# Nanobody substitutions against a TACK group cofactor biosynthesis domain

The target is a dinitrogenase iron-molybdenum cofactor biosynthesis domain-containing protein from the TACK group.

Target sequence: MHKYPVSMNSFAMKIVVPLGDNNGLESTLSDHFGRSPYYAVVEVIDDKIESVDVVENPREQGLRPGEYCLRVNARYVIIKGDGGIGVKALSLFRENGVEVLRVDASTLKEAVQKFLRKEYEYFEGEGCRGVHQPSGPFYG

Starting nanobody, numbered sequentially along the chain: QVQLQESGGGLVQAGGSLRLSCAASGNTFIIPSIGWYRQAPGKEREFVAAIDILDSTKYADSVKGRFTISRDNAKNTVYLQMNSLKPEDTAVYYCASRGRRYWGQGTQVTVSS

In silico complex, binder last:
């Protein structure tokens, strides 16, 4: 007789927050996803924050930050206010079910608090401030 | 493997104070929601106090008004300020993450009469 526990950890997920420095929960949020010196990998279990791991930008190890988010199985990436994200990273996230959120926050603590309170917007732009290129015909 | 590390325990006379600290091992790992627990010899481990990332706090009735939990966000350290200590507060004190997946190894607090 097997029962599946209702309280199993069915809502575990990770979010990634680009950071401008490493000052713990007081770390500032970065203005651009790809050029951030640090990233916070936040583990959320049952809508509560379990842990945060702050890592340096993985580019020195040959890994683009967008690929790193996939490697850690991020569900969300948080961009501060009107911060930017490059078209390549955004396309990668959309192809792999990673949602990009905008949060009006200055610090990691604020960003995580607003995430928990659902005080965010989904990023719906086309990435990278500047040129919008129309799509050409596509077959295939 | 990440572990929490407690410090600040020791021997103190009744009525005295101690401040315990809890931080994750390694300088880049943060556990923002921390609870303190204690276990006296021959007794079950019991809840003492907790703080979450929203700064909400909870206390066991036996420590309300005497103990204060707080956090230094820049140092990613959680503190338990223990005032007006009593011999019955003697125990090994543990910090743990909210889900109790990560635990410290404990710090001894001994309150002599």
């Amino acid at each position: 007789m097997h029962k599946y526990p209702v309280s199993m950890n069915s809502f575990a997920m990770k979010i990634v927050v680009p950071l401008g420095d490493n000052n713990g929960l007081e770390s500032t949020l970065s203005d651009h996803f790809g050029r951030s010196p640090y990233y916070a990998v936040v583990e959320v279990i049952d809508d509560k924050i379990e842990s945060v791991d702050v890592v340096e930008n993985p580019r020195e190890q040959g890994l683009r930050p967008g690929e790193y988010c996939l490697r850690v199985n991020a569900r969300y990436v948080i961009i501060k206010g009107d911060g930017g994200i490059g078209v390549k990273a955004l396309s990668l996230f959309r192809e792999n079910g990673v949602e990009v959120l905008r949060v009006d926050a200055s610090t990691l603590k604020e960003a995580v608090q607003k995430f928990l309170r659902k005080e965010y917007e989904y990023f719906e732009g086309e990435g990278c401030r500047g040129v919008h290129q129309p799509s050409g015909p596509f077959y295939g | 493997q990440v572990q929490l590390q407690e410090s600040g325990g020791g021997l103190v006379q009744a009525g005295g104070s101690l401040r315990l600290s809890c931080a994750a091992s390694g300088n880049t790992f943060i556990i923002p929601s921390i609870g303190w627990y204690r276990q006296a010899p021959g007794k079950e481990r019991e809840f003492v106090a907790a703080i979450d990332i929203l700064d909400s706090t909870k206390y066991a009735d036996s420590v309300k008004g005497r103990f204060t939990i707080s956090r230094d966000n820049a140092k990613n350290t959680v503190y338990l300020q223990m005032n007006s200590l009593k011999p019955e507060d003697t125990a090994v004190y543990y910090c743990a993450s909210r889900g109790r997946r990560y635990w410290g190894q404990g710090t001894q607090v001994t309150v002599s009469s």

Every structure and verdict here comes from computation, not from measurement.

## 1. F29I

The binder's F29, in CDR1, packs against target strand residues S51 and D53. Carrying F29I, the binder is predicted to bind about as well as the starting design, which stays in place.

I29 keeps the D53 contact but loses S51, while the binder's T28 gains a hydrogen bond to D53. An aromatic ring seems dispensable here.

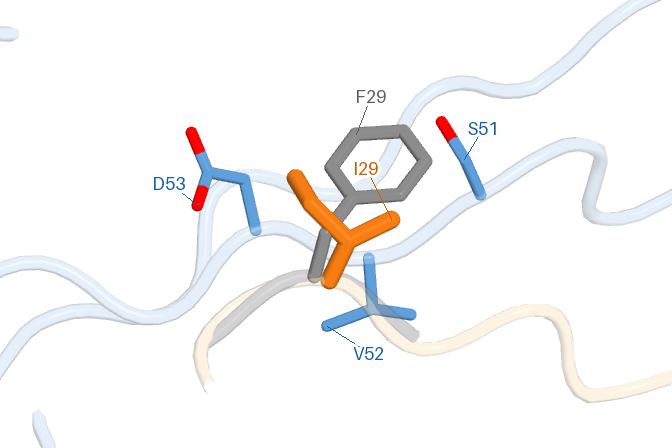
F29I beside target S51, V52 and D53, with the old side chain gray, the new one orange and target residues blue. Dashes in these pictures mark polar contacts in a single prediction; the text follows the consensus of the predictions, so the two can differ.

## 2. I30S

In CDR1, I30 rests on the target's G24, L25 and V52 and forms a backbone hydrogen bond with V52. The predicted verdict on I30S is strongly destabilizing for binding, and it is dropped.

The mutant finds no reliable binding position. Serine could make the same backbone bond, so the likely problem is that a small polar side chain leaves this nonpolar patch uncovered.

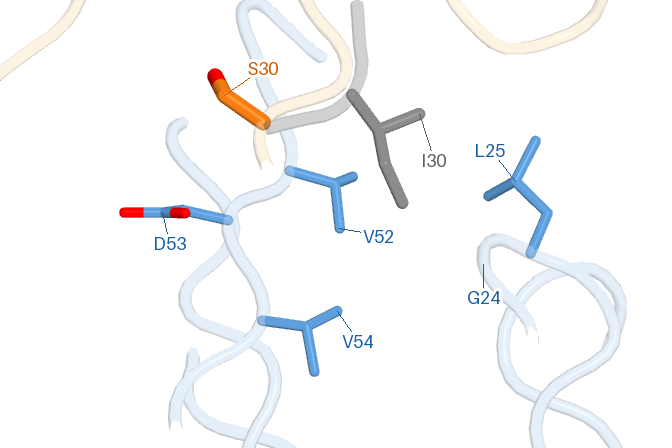
I30S with target G24, L25, V52, D53 and V54.

## 3. F29L and P32T

Both substitutions fall in CDR1, where F29 touches target S51 and D53, and P32 touches target I49 and S51. Calculations indicate that the pair heavily disfavors complex formation, so the starting design stands.

No dependable complex emerges. Since isoleucine is tolerated at 29, suspicion falls on losing proline, which may hold the loop in shape, but neither substitution is tested alone.

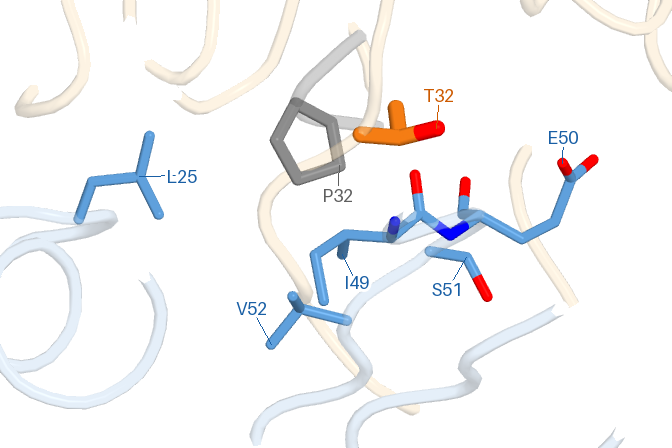
P32T overlaid on the earlier design's pose, near target L25, I49, E50, S51 and V52.

## 4. S33M and R98D

The binder's S33, in CDR1, only grazes target I49. Its R98, in CDR3, packs on target K48 and hydrogen-bonds to the I45 backbone. Judged against the starting design, this mutant's predicted hold is far looser, and it is set aside.

Its placement is too uncertain to show contacts. Methionine may crowd the strand, or aspartate may be repelled by the target's E43 and E50.

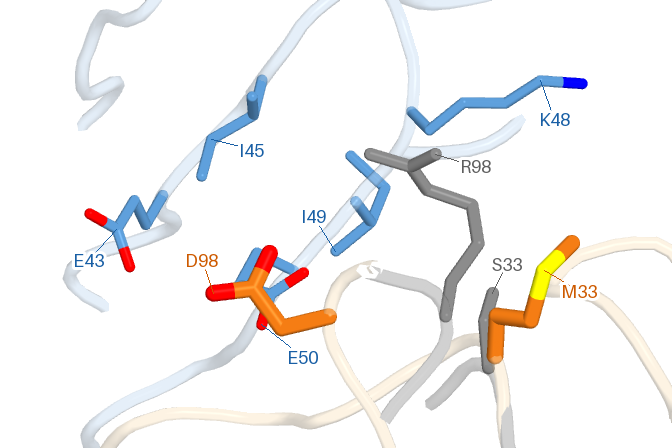
R98D and S33M overlaid on the earlier pose, with target E43, I45, K48, I49 and E50.

## 5. I53T and Y102D

In CDR2, I53 packs on target I49 and V112, and its backbone hydrogen-bonds to Q113. In CDR3, Y102 lies against target E50. Together, I53T and Y102D make the modelled binder much less sticky toward the target, and neither is kept.

No convincing arrangement is found. Threonine offers less nonpolar surface, and aspartate would put a negative charge beside E50. Either could be responsible.

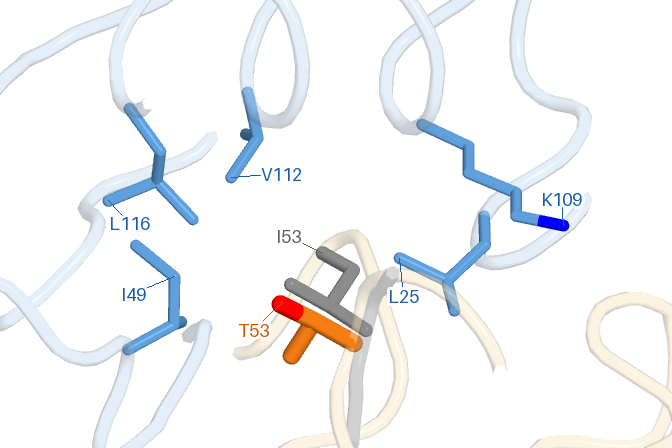
I53T overlaid on the earlier pose, among target L25, I49, K109, V112 and L116.

## 6. F29G and I53F

This mutant removes the binder side chain lying on target S51 and D53, and enlarges the one lying on I49 and V112. Carrying both substitutions, the binder is predicted to bind far worse than the starting design, which remains the reference.

The complex cannot be placed with confidence. Glycine may loosen CDR1, or phenylalanine may fit poorly in this design; the pair cannot distinguish these possibilities.

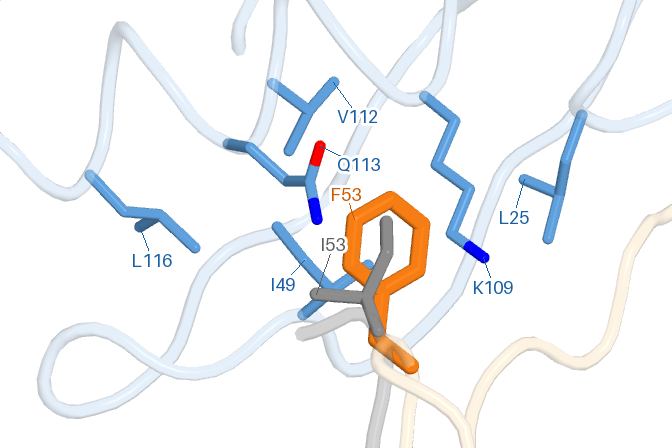
I53F with target L25, I49, K109, V112, Q113 and L116.

## 7. T28N and S33N

In CDR1, T28 makes a backbone hydrogen bond with target V54, while S33 scarcely reaches target I49. The computed verdict on the two asparagines is strongly stabilizing for binding, and this becomes the best design so far.

N28 keeps the backbone bond, packs on V54 and hydrogen-bonds to target N22. N33 hydrogen-bonds to the I49 backbone. The binder's R101 adds a backbone bond to target E50, and its I53 trades I49, V112 and Q113 for L25 and K109. The longer amide side chains plausibly secure both ends of this stretch of CDR1, though their individual shares are unknown.

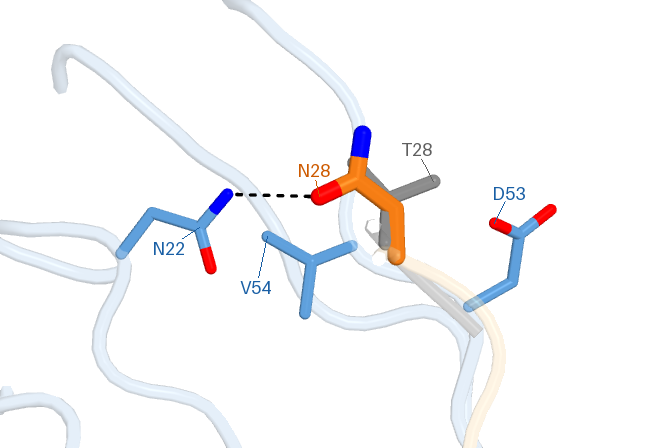
T28N beside target N22, D53 and V54.

## 8. I30L and I31F

The binder's I30 now packs on target G24 and V52, while its neighbor I31 only brushes E50. Calculations indicate that I30L with I31F disfavors complex formation relative to the best design so far, so both are discarded.

L30 retains the old contacts, including the V52 backbone bond, and adds target L25. F31 reaches target S51, but the binder's R101 stops packing on E50. That loss may matter, although the contacts do not clearly explain the decline.

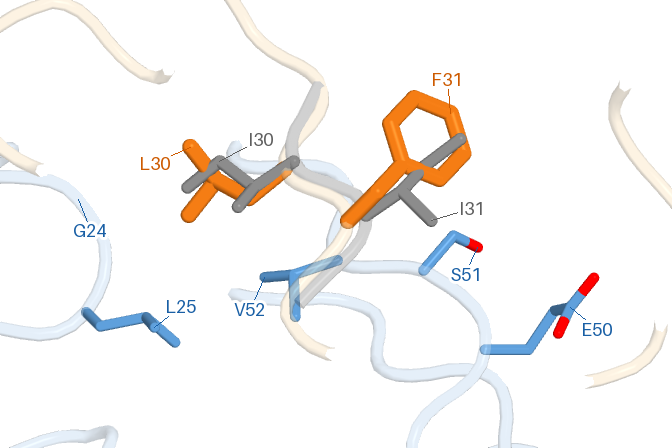
I30L and I31F with target G24, L25, E50, S51 and V52.

## 9. F29I

F29I now enters the design with both asparagines, where F29 still covers target S51 and D53. Against the best design so far, its predicted hold is neither firmer nor looser, and F29 stays.

I29 again keeps only D53, and the binder shifts. Its I31 gains target S51 and its I53 regains V112 and Q113, while N28 loses the bond to N22, and P32 and I53 leave L25. These changes appear to cancel.

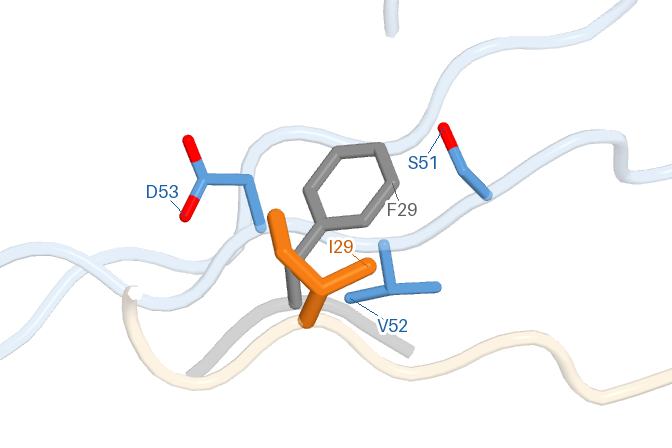
F29I next to target S51, V52 and D53.

## 10. I30W and R98P

The binder's I30 sits on target G24 and V52, and its R98 packs on K48. With I30W and R98P, the modelled binder is stickier toward the target and becomes the best design so far.

W30 preserves the old packing and backbone bond and extends to target V54. P98 still touches K48, although the binder's Y102 loses a hydrogen bond to target E43. Tryptophan may cover the nonpolar patch more fully, while proline may stiffen CDR3 and removes a positive charge near K48. Neither can be credited alone.

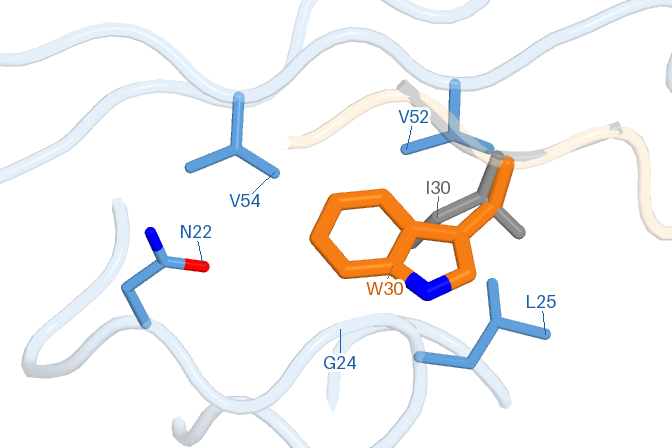
I30W with target N22, G24, L25, V52 and V54.

## 11. I53V and R101N

The binder's I53 contacts target L25 and K109. Its R101, in CDR3, packs on target V6, E43 and E50, with a salt bridge to E43 and a backbone bond to E50. Carrying I53V and R101N, the binder is predicted to bind far worse than the best design so far, which is retained.

No trustworthy pose results. Asparagine cannot form the salt bridge and valine has less reach, so both may contribute.

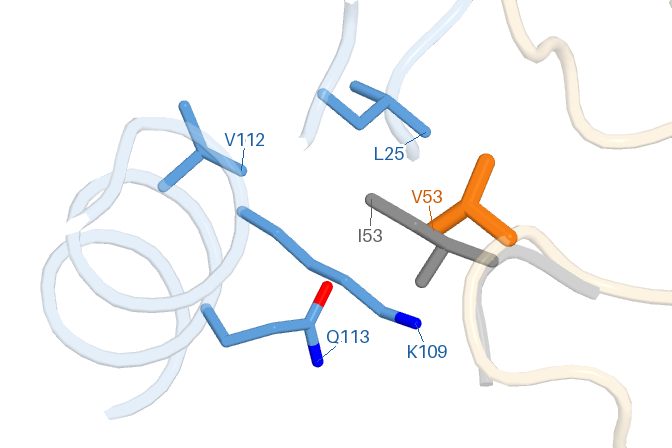
I53V overlaid on the earlier pose, near target L25, K109, V112 and Q113.

## 12. F29G

Here glycine alone replaces the binder ring that rests on target S51 and D53. The predicted verdict is strongly destabilizing for binding, so F29 remains.

G29 makes only glancing contact with target V52 and D53. The binder's W30 gains target L25 and L108, and its I31 gains S51, without making up the loss. Given that isoleucine is tolerated, position 29 probably needs bulk for packing or to restrain the loop. F29G could therefore account for the result of mutant 6.

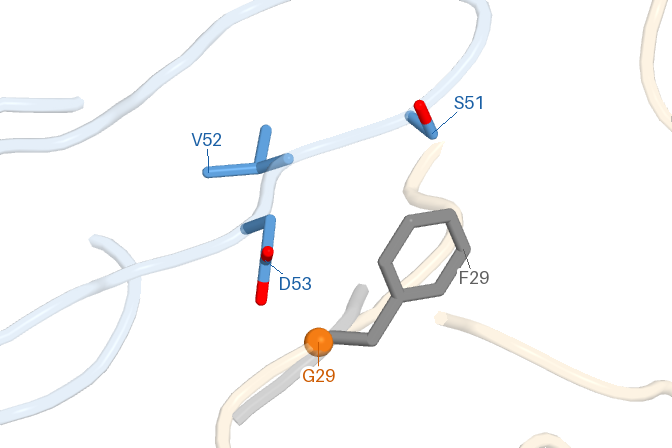
F29G beside target S51, V52 and D53.

## 13. N28F and F29W

The binder's N28 hydrogen-bonds to target N22 and lies along V54, while F29 contacts S51 and D53. Calculations indicate that the two larger side chains disfavor complex formation, and the best design so far is unchanged.

F28 keeps the V54 contacts and adds target Y38 but cannot bond to N22. W29 touches the same residues as F29. Elsewhere, the binder's W30, I31 and Y102 gain target L108, S51 and E43, respectively. Losing the N22 bond may contribute, but mutant 9 loses it without penalty, so the contacts leave the cause unclear.

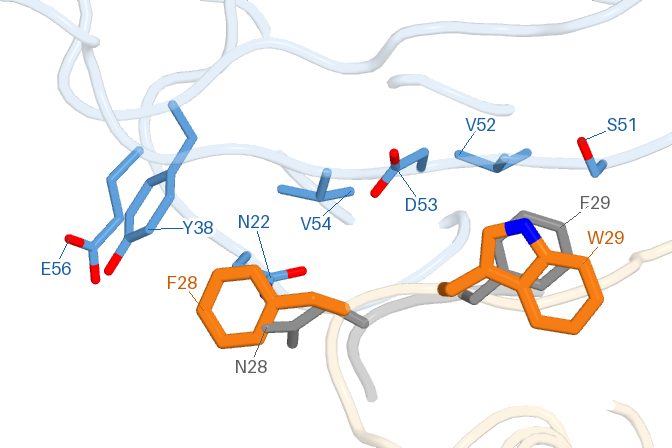
N28F and F29W with target N22, Y38, S51, D53 and V54.

## 14. I31K and R101K

The binder's I31 lies just within reach of target E50, and its R101 engages V6, E50 and, through a salt bridge, E43. Judged against the best design so far, the double lysine mutant's predicted hold is far looser, and it is not adopted.

Its position on the target is unresolved. Lysine preserves the charge at 101 but may not match arginine's reach and hydrogen bonding. The new charge at 31 could equally be at fault.

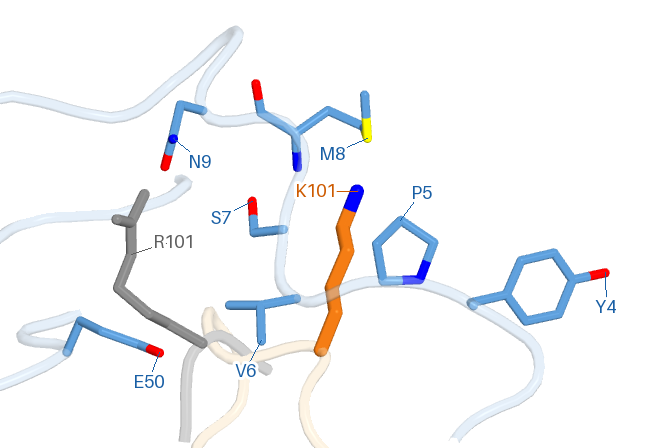
R101K overlaid on the earlier pose, with target residues including V6, S7, M8 and E50.

## 15. I53F

The binder's I53 rests on target L25 and K109. On its own, I53F makes the modelled binder stickier toward the target, and it is carried forward.

F53 leaves L25 and spans target I49 and helix residues K109, Q113 and L116. The binder's P32, L54 and R101 also gain target S51, K109 and I45, respectively. The ring likely fills the space between strand and helix better than isoleucine. This further implicates F29G in mutant 6, although the surrounding design differs.

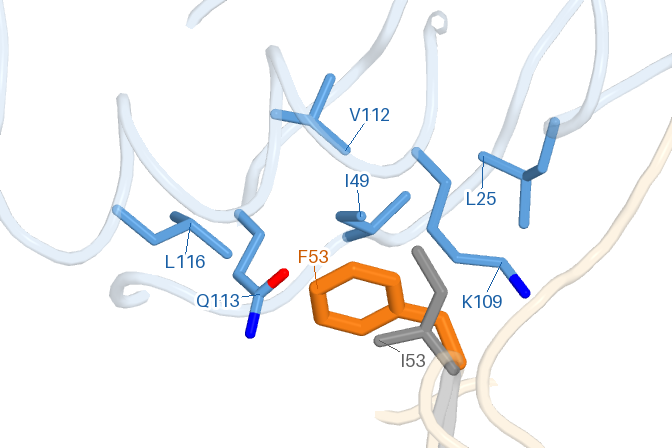
I53F among target L25, I49, K109, V112, Q113 and L116.

## What the predictions favor

The best design overall carries T28N, I30W, S33N, I53F and R98P. It has a confidently modelled interface and is predicted to bind far better than the start.

Final sequence: QVQLQESGGGLVQAGGSLRLSCAASGNNFWIPNIGWYRQAPGKEREFVAAIDFLDSTKYADSVKGRFTISRDNAKNTVYLQMNSLKPEDTAVYYCASPGRRYWGQGTQVTVSS

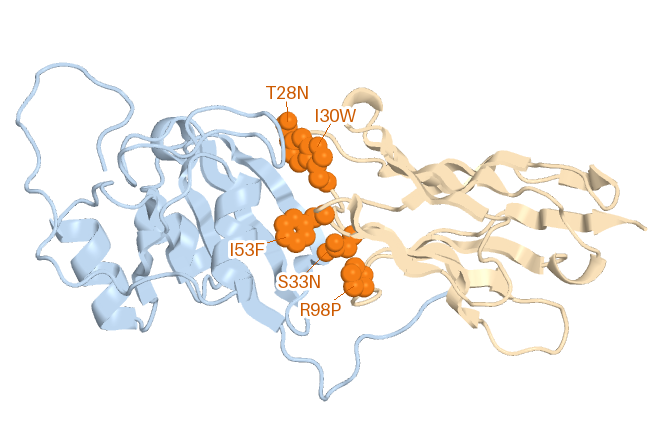
The final complex, with the target pale blue, the binder pale orange and side chains that differ from the start as orange spheres.

The predictions favor a CDR1 that runs along the target's I49 to V54 strand, making backbone bonds from binder positions 28 and 30. Asparagines at 28 and 33, tested together, add polar anchors to target N22 and the I49 backbone. Position 29 needs a substantial side chain, with phenylalanine and isoleucine comparable. Position 30 suits a large nonpolar residue over target G24, V52 and V54, though tryptophan's gain comes paired with P98.

In CDR2, the models prefer phenylalanine at 53, bridging target I49 and the helix. In CDR3, they support keeping R101 against target E43 and the hydrogen bonds to E50.

The clearest substitutions to avoid are glycine at 29 and serine at 30. Paired substitutions also argue, less firmly, against replacing P32 or R101, shrinking residue 53, placing aspartate at 98 or 102, or adding bulk at 28 or 31.